A tryptophan on a strand of the bacterial cation tolerance protein CutA was the landmark of this site, contacted by both chains of an antibody Fv.

Target sequence: MTDALLVFTTFPEAEGAARLATQLVRDKLAACVNVLPAMQSFYVWQDQETSGSEHLLLIKTRDALYPQLEAAILAAHPYELPEIIATSIHRGLPGYLNWIEASTS

Starting design: VH: QVQLVQSGAEVKKPGASVKVSCKAFGYTFTTFDIHWVRQAPGQGLEWVGWIKAEDGETKYAQKFQGRVTMTRDTSISTAYMELSRLRSDDTAVYYCARAQPPPSPSYMSVWGQGTMVTVSS VL: DIQMTQSPSSVSASVGDRVTIACRASQDVSNWLNWYQQRPGKAPQLLIVAATNLKSGVPSRFSGSGSGTDFTLTINSLQPEDFATYYCQQDSRLPETFGGGTKLEIK

The two are predicted to dock like this:
């Protein structure tokens, strides 16, 4: 399956991340969502190093569903401009890729 | 519903202090920062400073440094701004606003209703 | 401090008109520029994030453009509720600063 997509987003707290993950799987917008433990994010803002705690979500889905997936993330996300980025799954175990398609159809 | 509710209007004499409260509803308080912005009658908006709700770190505009203290109490989802040694030109509406923390641009997405502080000479 | 200069300071326009408001930063702020709308007697409301991104729920007749030092807010086909004061704001450097505002009045 050549259209498998890995989507990344971050959430500022664990409960919201888990609710979104559950919703995306329930609605078949994702085959699987991994919610990682809290991580530190580092960046420069107003000439100062700034860090925060947030959770990374790894979302396995199909490219054709990206618009609906993005809309679902935006609707649930507390931020107006959250991180949402994606990359194609170039290669994978064929049975797993087939499972992604079956779970999102 | 996400909202910020501020304490009521205050009338103060020059030299006094004022403490304005800003209570958050409808979201996890520690996931946004709180900014304070004031507006003198008939004038534009002036940024006073921000406080990170998570850890209490603050930044203030230089003109308020030494006179402003921003605090928060995460147990009641409330931010405070205290301004001391008041002068007549501190007469303004004081707004609190929540802002998304970086790395995205920090913008004030939800504003309180404003607190009028009048400093009578 | 980064000075934010808005022009014009006021504009009279009719419902249905197209209005353009300019905002110039004294230093490069990249796309760290936001726009707010303030109706009389009300708190400001966020309109545009990071120069070009409409806040959810904001009508598509609003648009923002620019980067660096020169920014524009455009309102296509003005509606009665659009008569308000508009502010740009940079958060690239301390202190955060607002433009002086542009008051949009009904003609």
């Amino acid at each position: 399956m050549t259209d498998a997509l890995l989507v990344f987003t971050t959430f500022p707290e664990a409960e919201g991340a888990a609710r979104l993950a559950t919703q995306l799987v329930r609605d078949k917008l994702a085959a699987c969502v991994n919610v990682l433990p809290a991580m530190q994010s580092f960046y420069v803002w107003q000439d100062q190093e700034t860090s925060g705690s947030e959770h990374l979500l790894l979302i396995k889905t199909r490219d054709a569903l990206y618009p609906q997936l993005e809309a679902a993330i935006l609707a649930a996300h507390p931020y107006e401009l959250p991180e949402i980025i994606a990359t194609s799954i170039h290669r994978g175990l064929p049975g797993y890729l087939n499972w992604i398609e079956a779970s999102t159809s | 519903q996400v909202q910020l509710v501020q304490s009521g209007a205050e009338v103060k004499k020059p030299g006094a202090s004022v403490k304005v409260s800003c209570k958050a509803f409808g979201y996890t308080f520690t996931t946004f920062d709180i900014h304070w912005v004031r507006q003198a009658p008939g004038q534009g908006l002036e940024w006073v400073g921000w406080i990170k709700a998570e850890d209490g770190e603050t930044k203030y505009a230089q003109k308020f440094q030494g006179r402003v203290t921003m605090t928060r109490d995460t147990s009641i989802s409330t931010a405070y701004m205290e301004l001391s040694r008041l002068r007549s030109d501190d007469t303004a509406v004081y707004y609190c606003a929540r802002a998304q923390p970086p790395p995205s641009p920090s913008y004030m997405s939800v504003w309180g209703q404003g607190t009028m502080v009048t400093v009578s000479s | 401090d980064i000075q934010m200069t808005q022009s014009p300071s006021s504009v009279s326009a009719s419902v249905g008109d197209r209005v353009t408001i300019a905002c110039r930063a004294s230093q490069d702020v990249s796309n760290w520029l936001n726009w707010y709308q303030q109706r009389p007697g009300k708190a400001p409301q966020l309109l545009i994030v990071a120069a070009t991104n409409l806040k959810s729920g904001v009508p598509s007749r609003f648009s923002g453009s620019g980067s660096g030092t020169d920014f524009t807010l455009t309102i296509n086909s003005l509606q009665p509720e659009d008569f308000a004061t508009y502010y740009c704001q940079q958060d690239s450097r301390l202190p955060e600063t607002f433009g002086g505002g542009t008051k949009l009045e009904i003609k």

All structures and outcomes here were computed, and no binding was measured. Binder residues are marked HC (heavy chain) or LC (light chain) and numbered sequentially along each chain; unmarked residues are the target's.

That tryptophan, Trp45, lay against HC Trp50, HC Pro102, HC Ser106 and LC Trp32. The HC CDR3 loop also reached a target loop containing Tyr79, Glu80 and Leu81. The starting design served as the first running best.

In the first trial, the HC Arg98Tyr substitution was predicted to be neutral for affinity. The arginine had only grazed Pro78, and the tyrosine found no lasting partner. HC Lys59 lost its hydrogen bond to Gln48 at no evident cost. The mutation was not kept.

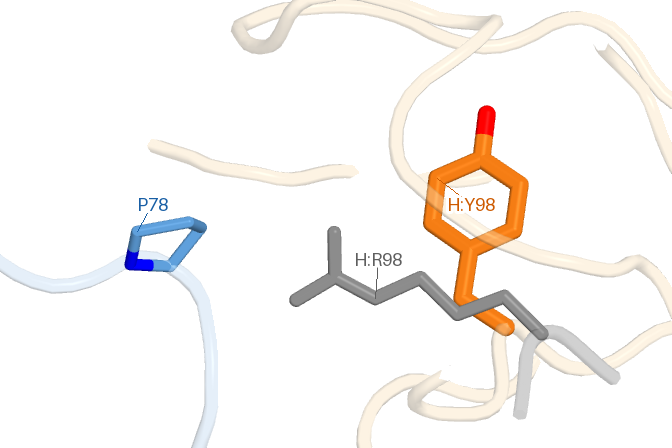
HC Arg98Tyr near Pro78, with the old side chain gray, the new one orange and the target blue. Throughout, dashed lines are the polar contacts of just the one model drawn; a bond that most other predictions lack is treated as absent in the text.

The HC Trp50Leu + HC Pro103Met variant, modelled with the target, seemed a weaker binder. HC Trp50 had rested against Trp45 and hydrogen-bonded to Gln46, while HC Pro103 met Tyr43. Leucine's side chain cannot donate that bond, but the variant could not be placed reliably, and either mutation might have been responsible.

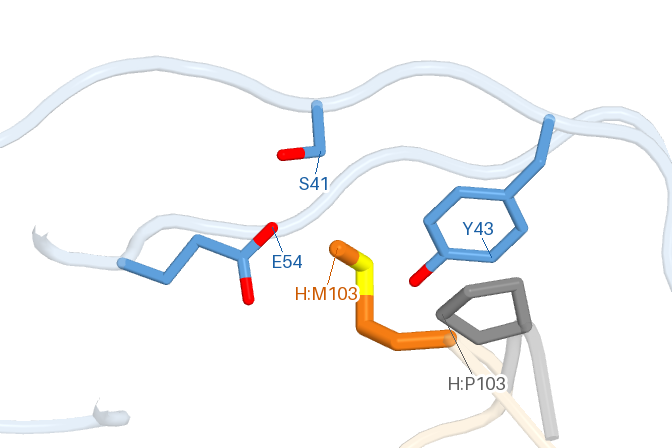
HC Pro103Met with Ser41, Tyr43 and Glu54.

Introduced into this binder, LC Lys55Glu was a predicted setback for binding. The lysine had lain against Glu80, so repulsion between two carboxylates was a plausible cause, although the new complex was too uncertain to show it.

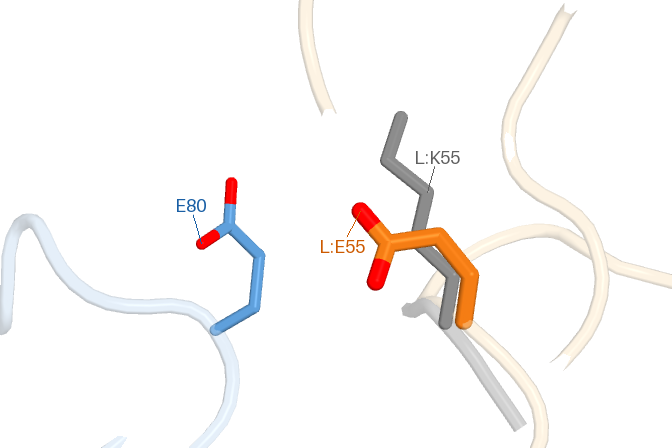
LC Lys55Glu beside Glu80.

When LC Asn53Glu was applied, computed binding went down. The asparagine had only brushed Leu81, and no dependable pose emerged for the variant, so the contacts left the loss unexplained.

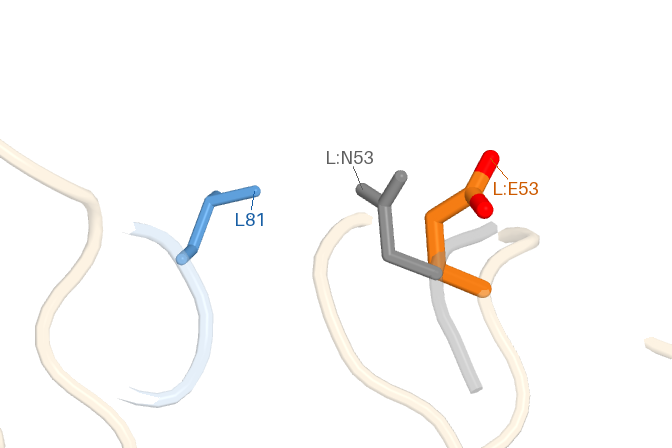
LC Asn53Glu near Leu81.

Once HC Thr31Tyr + HC Ser106Phe was made, the modelled interaction was undermined. The threonine had fitted against Pro12 and Glu13, its backbone bonding to Tyr79, and the serine had touched Trp45. Aromatic rings may have crowded these spots, but there was no trustworthy structure to check. The starting design remained the running best.

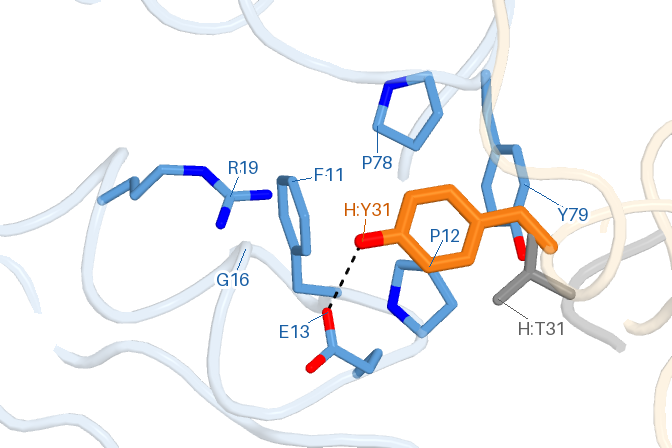
HC Thr31Tyr among target residues including Pro12, Glu13 and Tyr79.

The HC Asp33Tyr + LC Ser56Lys substitutions enhanced predicted affinity. The aspartate had lacked a stable contact, whereas the tyrosine settled against Trp45, a natural partner for an aromatic ring. The lysine gave up serine's side-chain hydrogen bond to Glu80, kept the backbone one, and reached the backbone of Leu74 and His77. Elsewhere, HC Lys52 gained a bond to the Ser51 backbone and HC Thr31 lost its bond to Tyr79. Neither mutation could be credited alone, and both entered the running best.

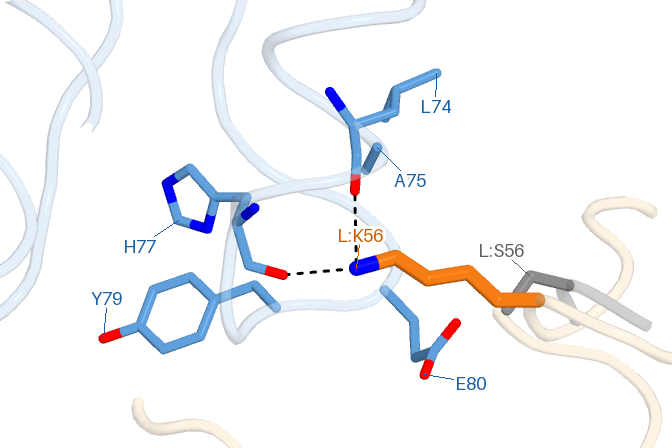
LC Ser56Lys with Leu74, His77 and Glu80.

Modelled in the complex, the HC Pro105Val variant seemed no different as a binder and was set aside. Both side chains merely skimmed Leu81, suggesting that neither contributed much packing.

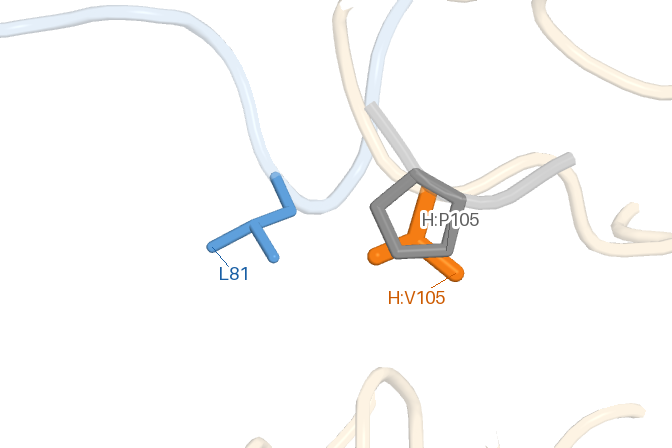
HC Pro105Val near Leu81.

Introduced together, HC Met108Ile + LC Val49Tyr made a neutral change for predicted binding. HC position 108 made no persistent target contact either way, and the tyrosine, though larger, traded valine's packing on Leu81 for glancing contacts with Glu80 and Leu81. HC Thr31 regained its bond to Tyr79, while LC Lys56 lost those to Leu74 and His77. Neither mutation was kept.

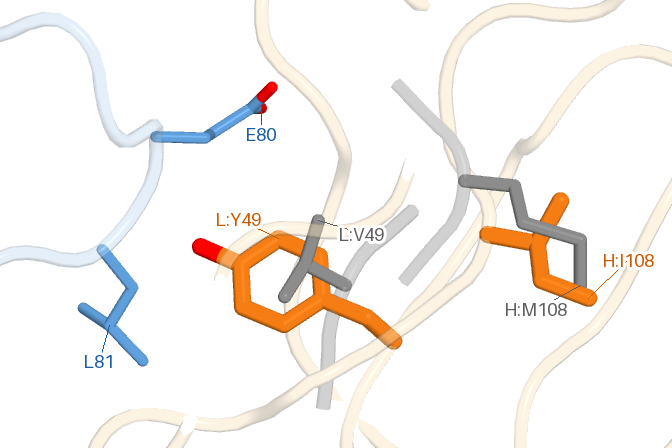
HC Met108Ile + LC Val49Tyr with Glu80 and Leu81.

When HC Pro105Gly was applied, predicted binding went up, and the mutation was carried forward. A faint contact with Leu81 became a faint one with Trp45, and LC Lys56 gained a hydrogen bond to the Tyr79 backbone. Since valine had not helped, the gain perhaps came from glycine's unusual backbone freedom more than from removing proline.

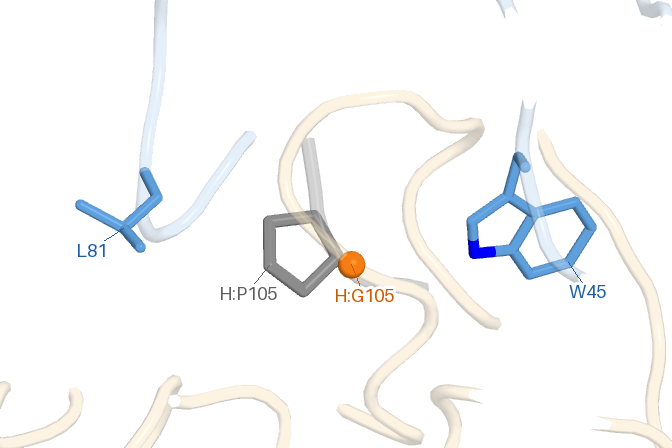
HC Pro105Gly with Trp45 and Leu81.

Once HC Ser104Pro was made, the computed interaction was strengthened, giving a new running best. Serine's hydrogen bond to the Leu81 backbone gave way to a proline ring resting on that leucine. HC Ser109 also came against Glu80, and the LC Asp91 backbone bonded to Trp45. Nonpolar packing and a stiffer local backbone may have outweighed the lost bond.

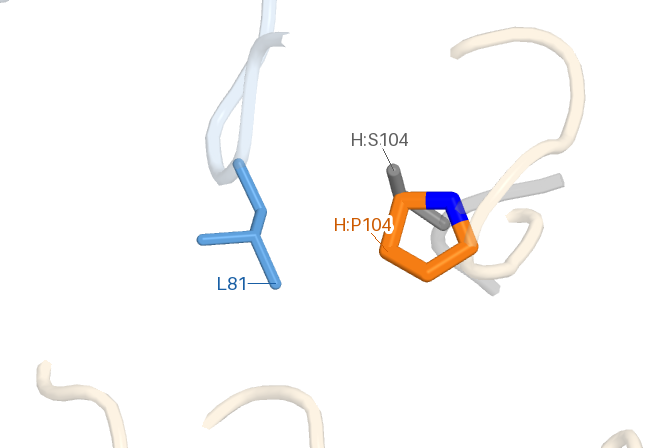
HC Ser104Pro beside Leu81.

The HC Lys59Ser + HC Pro102Thr substitutions reduced predicted affinity and were dropped. Serine lost the lysine's contact with Gln48. Threonine still touched Tyr43 but lacked proline's backbone bond to it and its contact with Trp45. HC Tyr33 and HC Trp50 also left Trp45, and the latter released Gln46. New contacts to Trp45 from HC Pro103 and HC Ser106 apparently did not compensate.

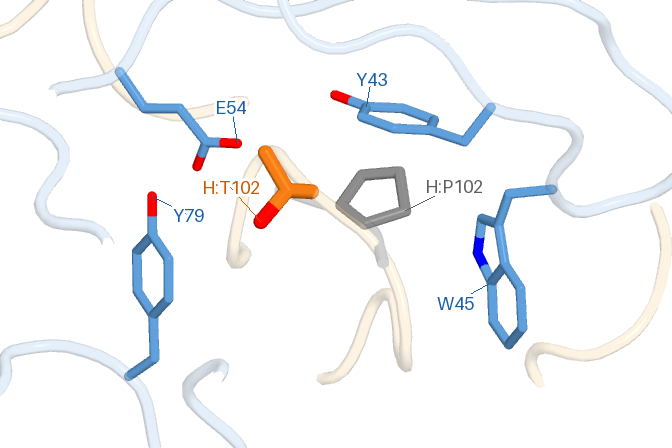
HC Pro102Thr with Tyr43, Trp45, Glu54 and Tyr79.

The LC Leu94Phe variant, as modelled, seemed to bind about as well as the running best and was not adopted. Leucine's packing against Gln46 was replaced by a backbone hydrogen bond to Asp47, while HC Lys59 bonded to the Gln46 backbone, possibly an even exchange.

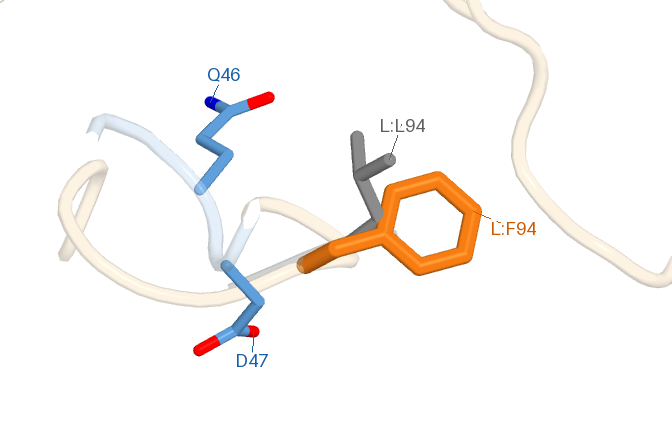
LC Leu94Phe with Gln46 and Asp47.

Introduced into the running best, HC Pro102Phe + HC Ser106Tyr was a setback for computed binding. Phenylalanine spread across Tyr43, Gly52, Glu54 and Tyr79 but left Trp45, while tyrosine kept serine's contact with Trp45 and added Gln46. As in the trial containing HC Pro102Thr, both HC Tyr33 and HC Trp50 parted from Trp45, suggesting that this aromatic cluster mattered more than the added contacts.

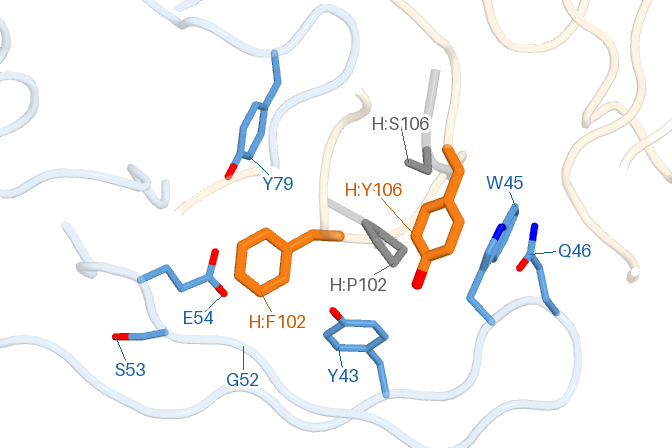
HC Pro102Phe + HC Ser106Tyr among target residues including Tyr43, Trp45, Gln46 and Tyr79.

When LC Lys56Met + LC Ser92Gly was applied, predicted binding rose, and both were kept. Methionine exchanged lysine's bonds to the Leu74 and His77 backbone for packing against the helical Leu74 and Ala75, whose nonpolar side chains plausibly suited it. Glycine, like serine, only grazed Gln46 and Asp47. HC Ser109 gained a hydrogen bond to Glu80, and HC Thr31 left Glu13. The trial did not separate the mutations' contributions.

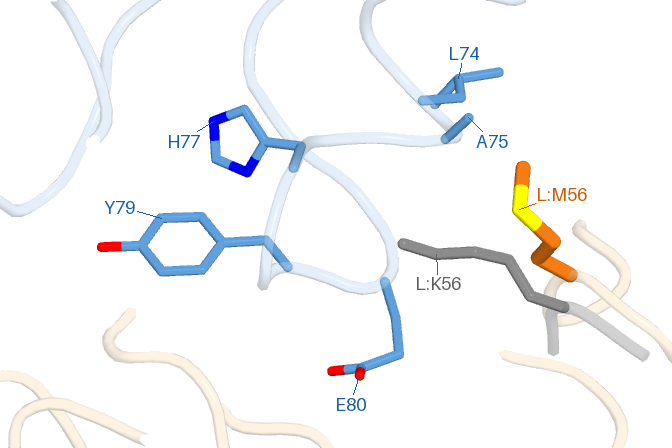
LC Lys56Met with Leu74, Ala75, His77 and Glu80.

Once HC Tyr33Asn + HC Gly105Phe was made, the predicted interaction was severely undermined. Asparagine scarcely reached Trp45, where tyrosine had packed. Phenylalanine gained contact with Leu81, but HC Lys59 and HC Ser109 lost their packing against Gln48 and Glu80, respectively. Losing the ring at Trp45, glycine's flexibility, or both could have explained the drop.

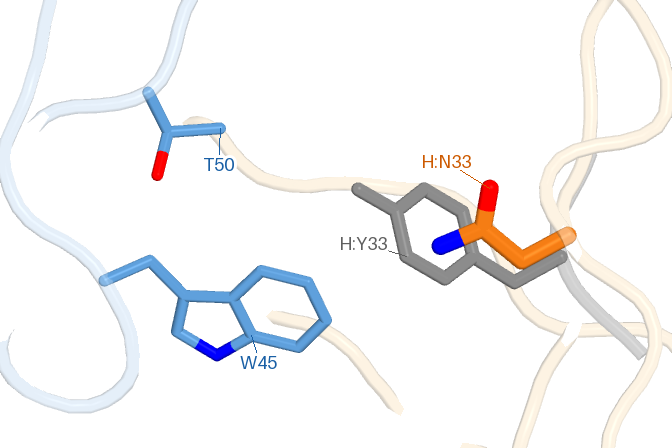
HC Tyr33Asn with Trp45 and Thr50.

The overall best design carried HC Asp33Tyr + HC Ser104Pro + HC Pro105Gly + LC Ser56Met + LC Ser92Gly. It was predicted to bind far better than the start, with a confidently modelled interface.

Final sequence: VH: QVQLVQSGAEVKKPGASVKVSCKAFGYTFTTFYIHWVRQAPGQGLEWVGWIKAEDGETKYAQKFQGRVTMTRDTSISTAYMELSRLRSDDTAVYYCARAQPPPPGSYMSVWGQGTMVTVSS VL: DIQMTQSPSSVSASVGDRVTIACRASQDVSNWLNWYQQRPGKAPQLLIVAATNLKMGVPSRFSGSGSGTDFTLTINSLQPEDFATYYCQQDGRLPETFGGGTKLEIK

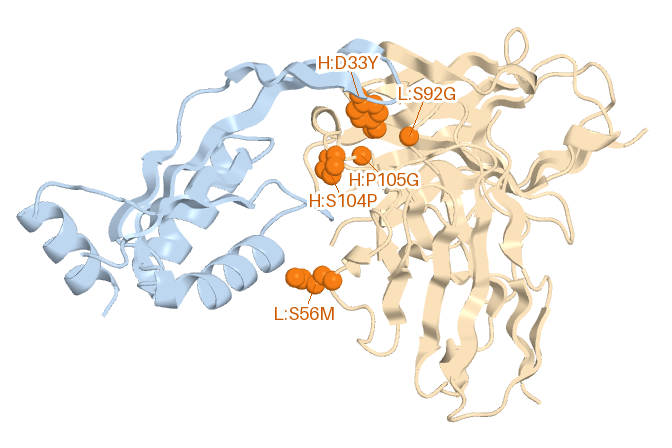
The final complex, with the target pale blue, the binder pale orange and side chains differing from the start as orange spheres.

The predictions favored a binder that surrounded Trp45 with aromatic rings at HC positions 33 and 50, proline at HC 102 and a small residue at HC 106, although that evidence came from paired mutations. Single mutations supported proline at HC 104, against Leu81, followed by glycine at HC 105. On the target loop, HC Phe32 and HC Gln100 covered Tyr79, while LC Lys55 and HC Ser109 gave Glu80 positive and polar partners. At the edges, nonpolar LC Met56 met the helix and LC Arg93 formed a salt bridge with Asp47. The predictions disfavored glutamate at LC 53 or 55, and combinations that replaced HC Pro102, put a large ring at HC 106 or stripped an aromatic partner from Trp45.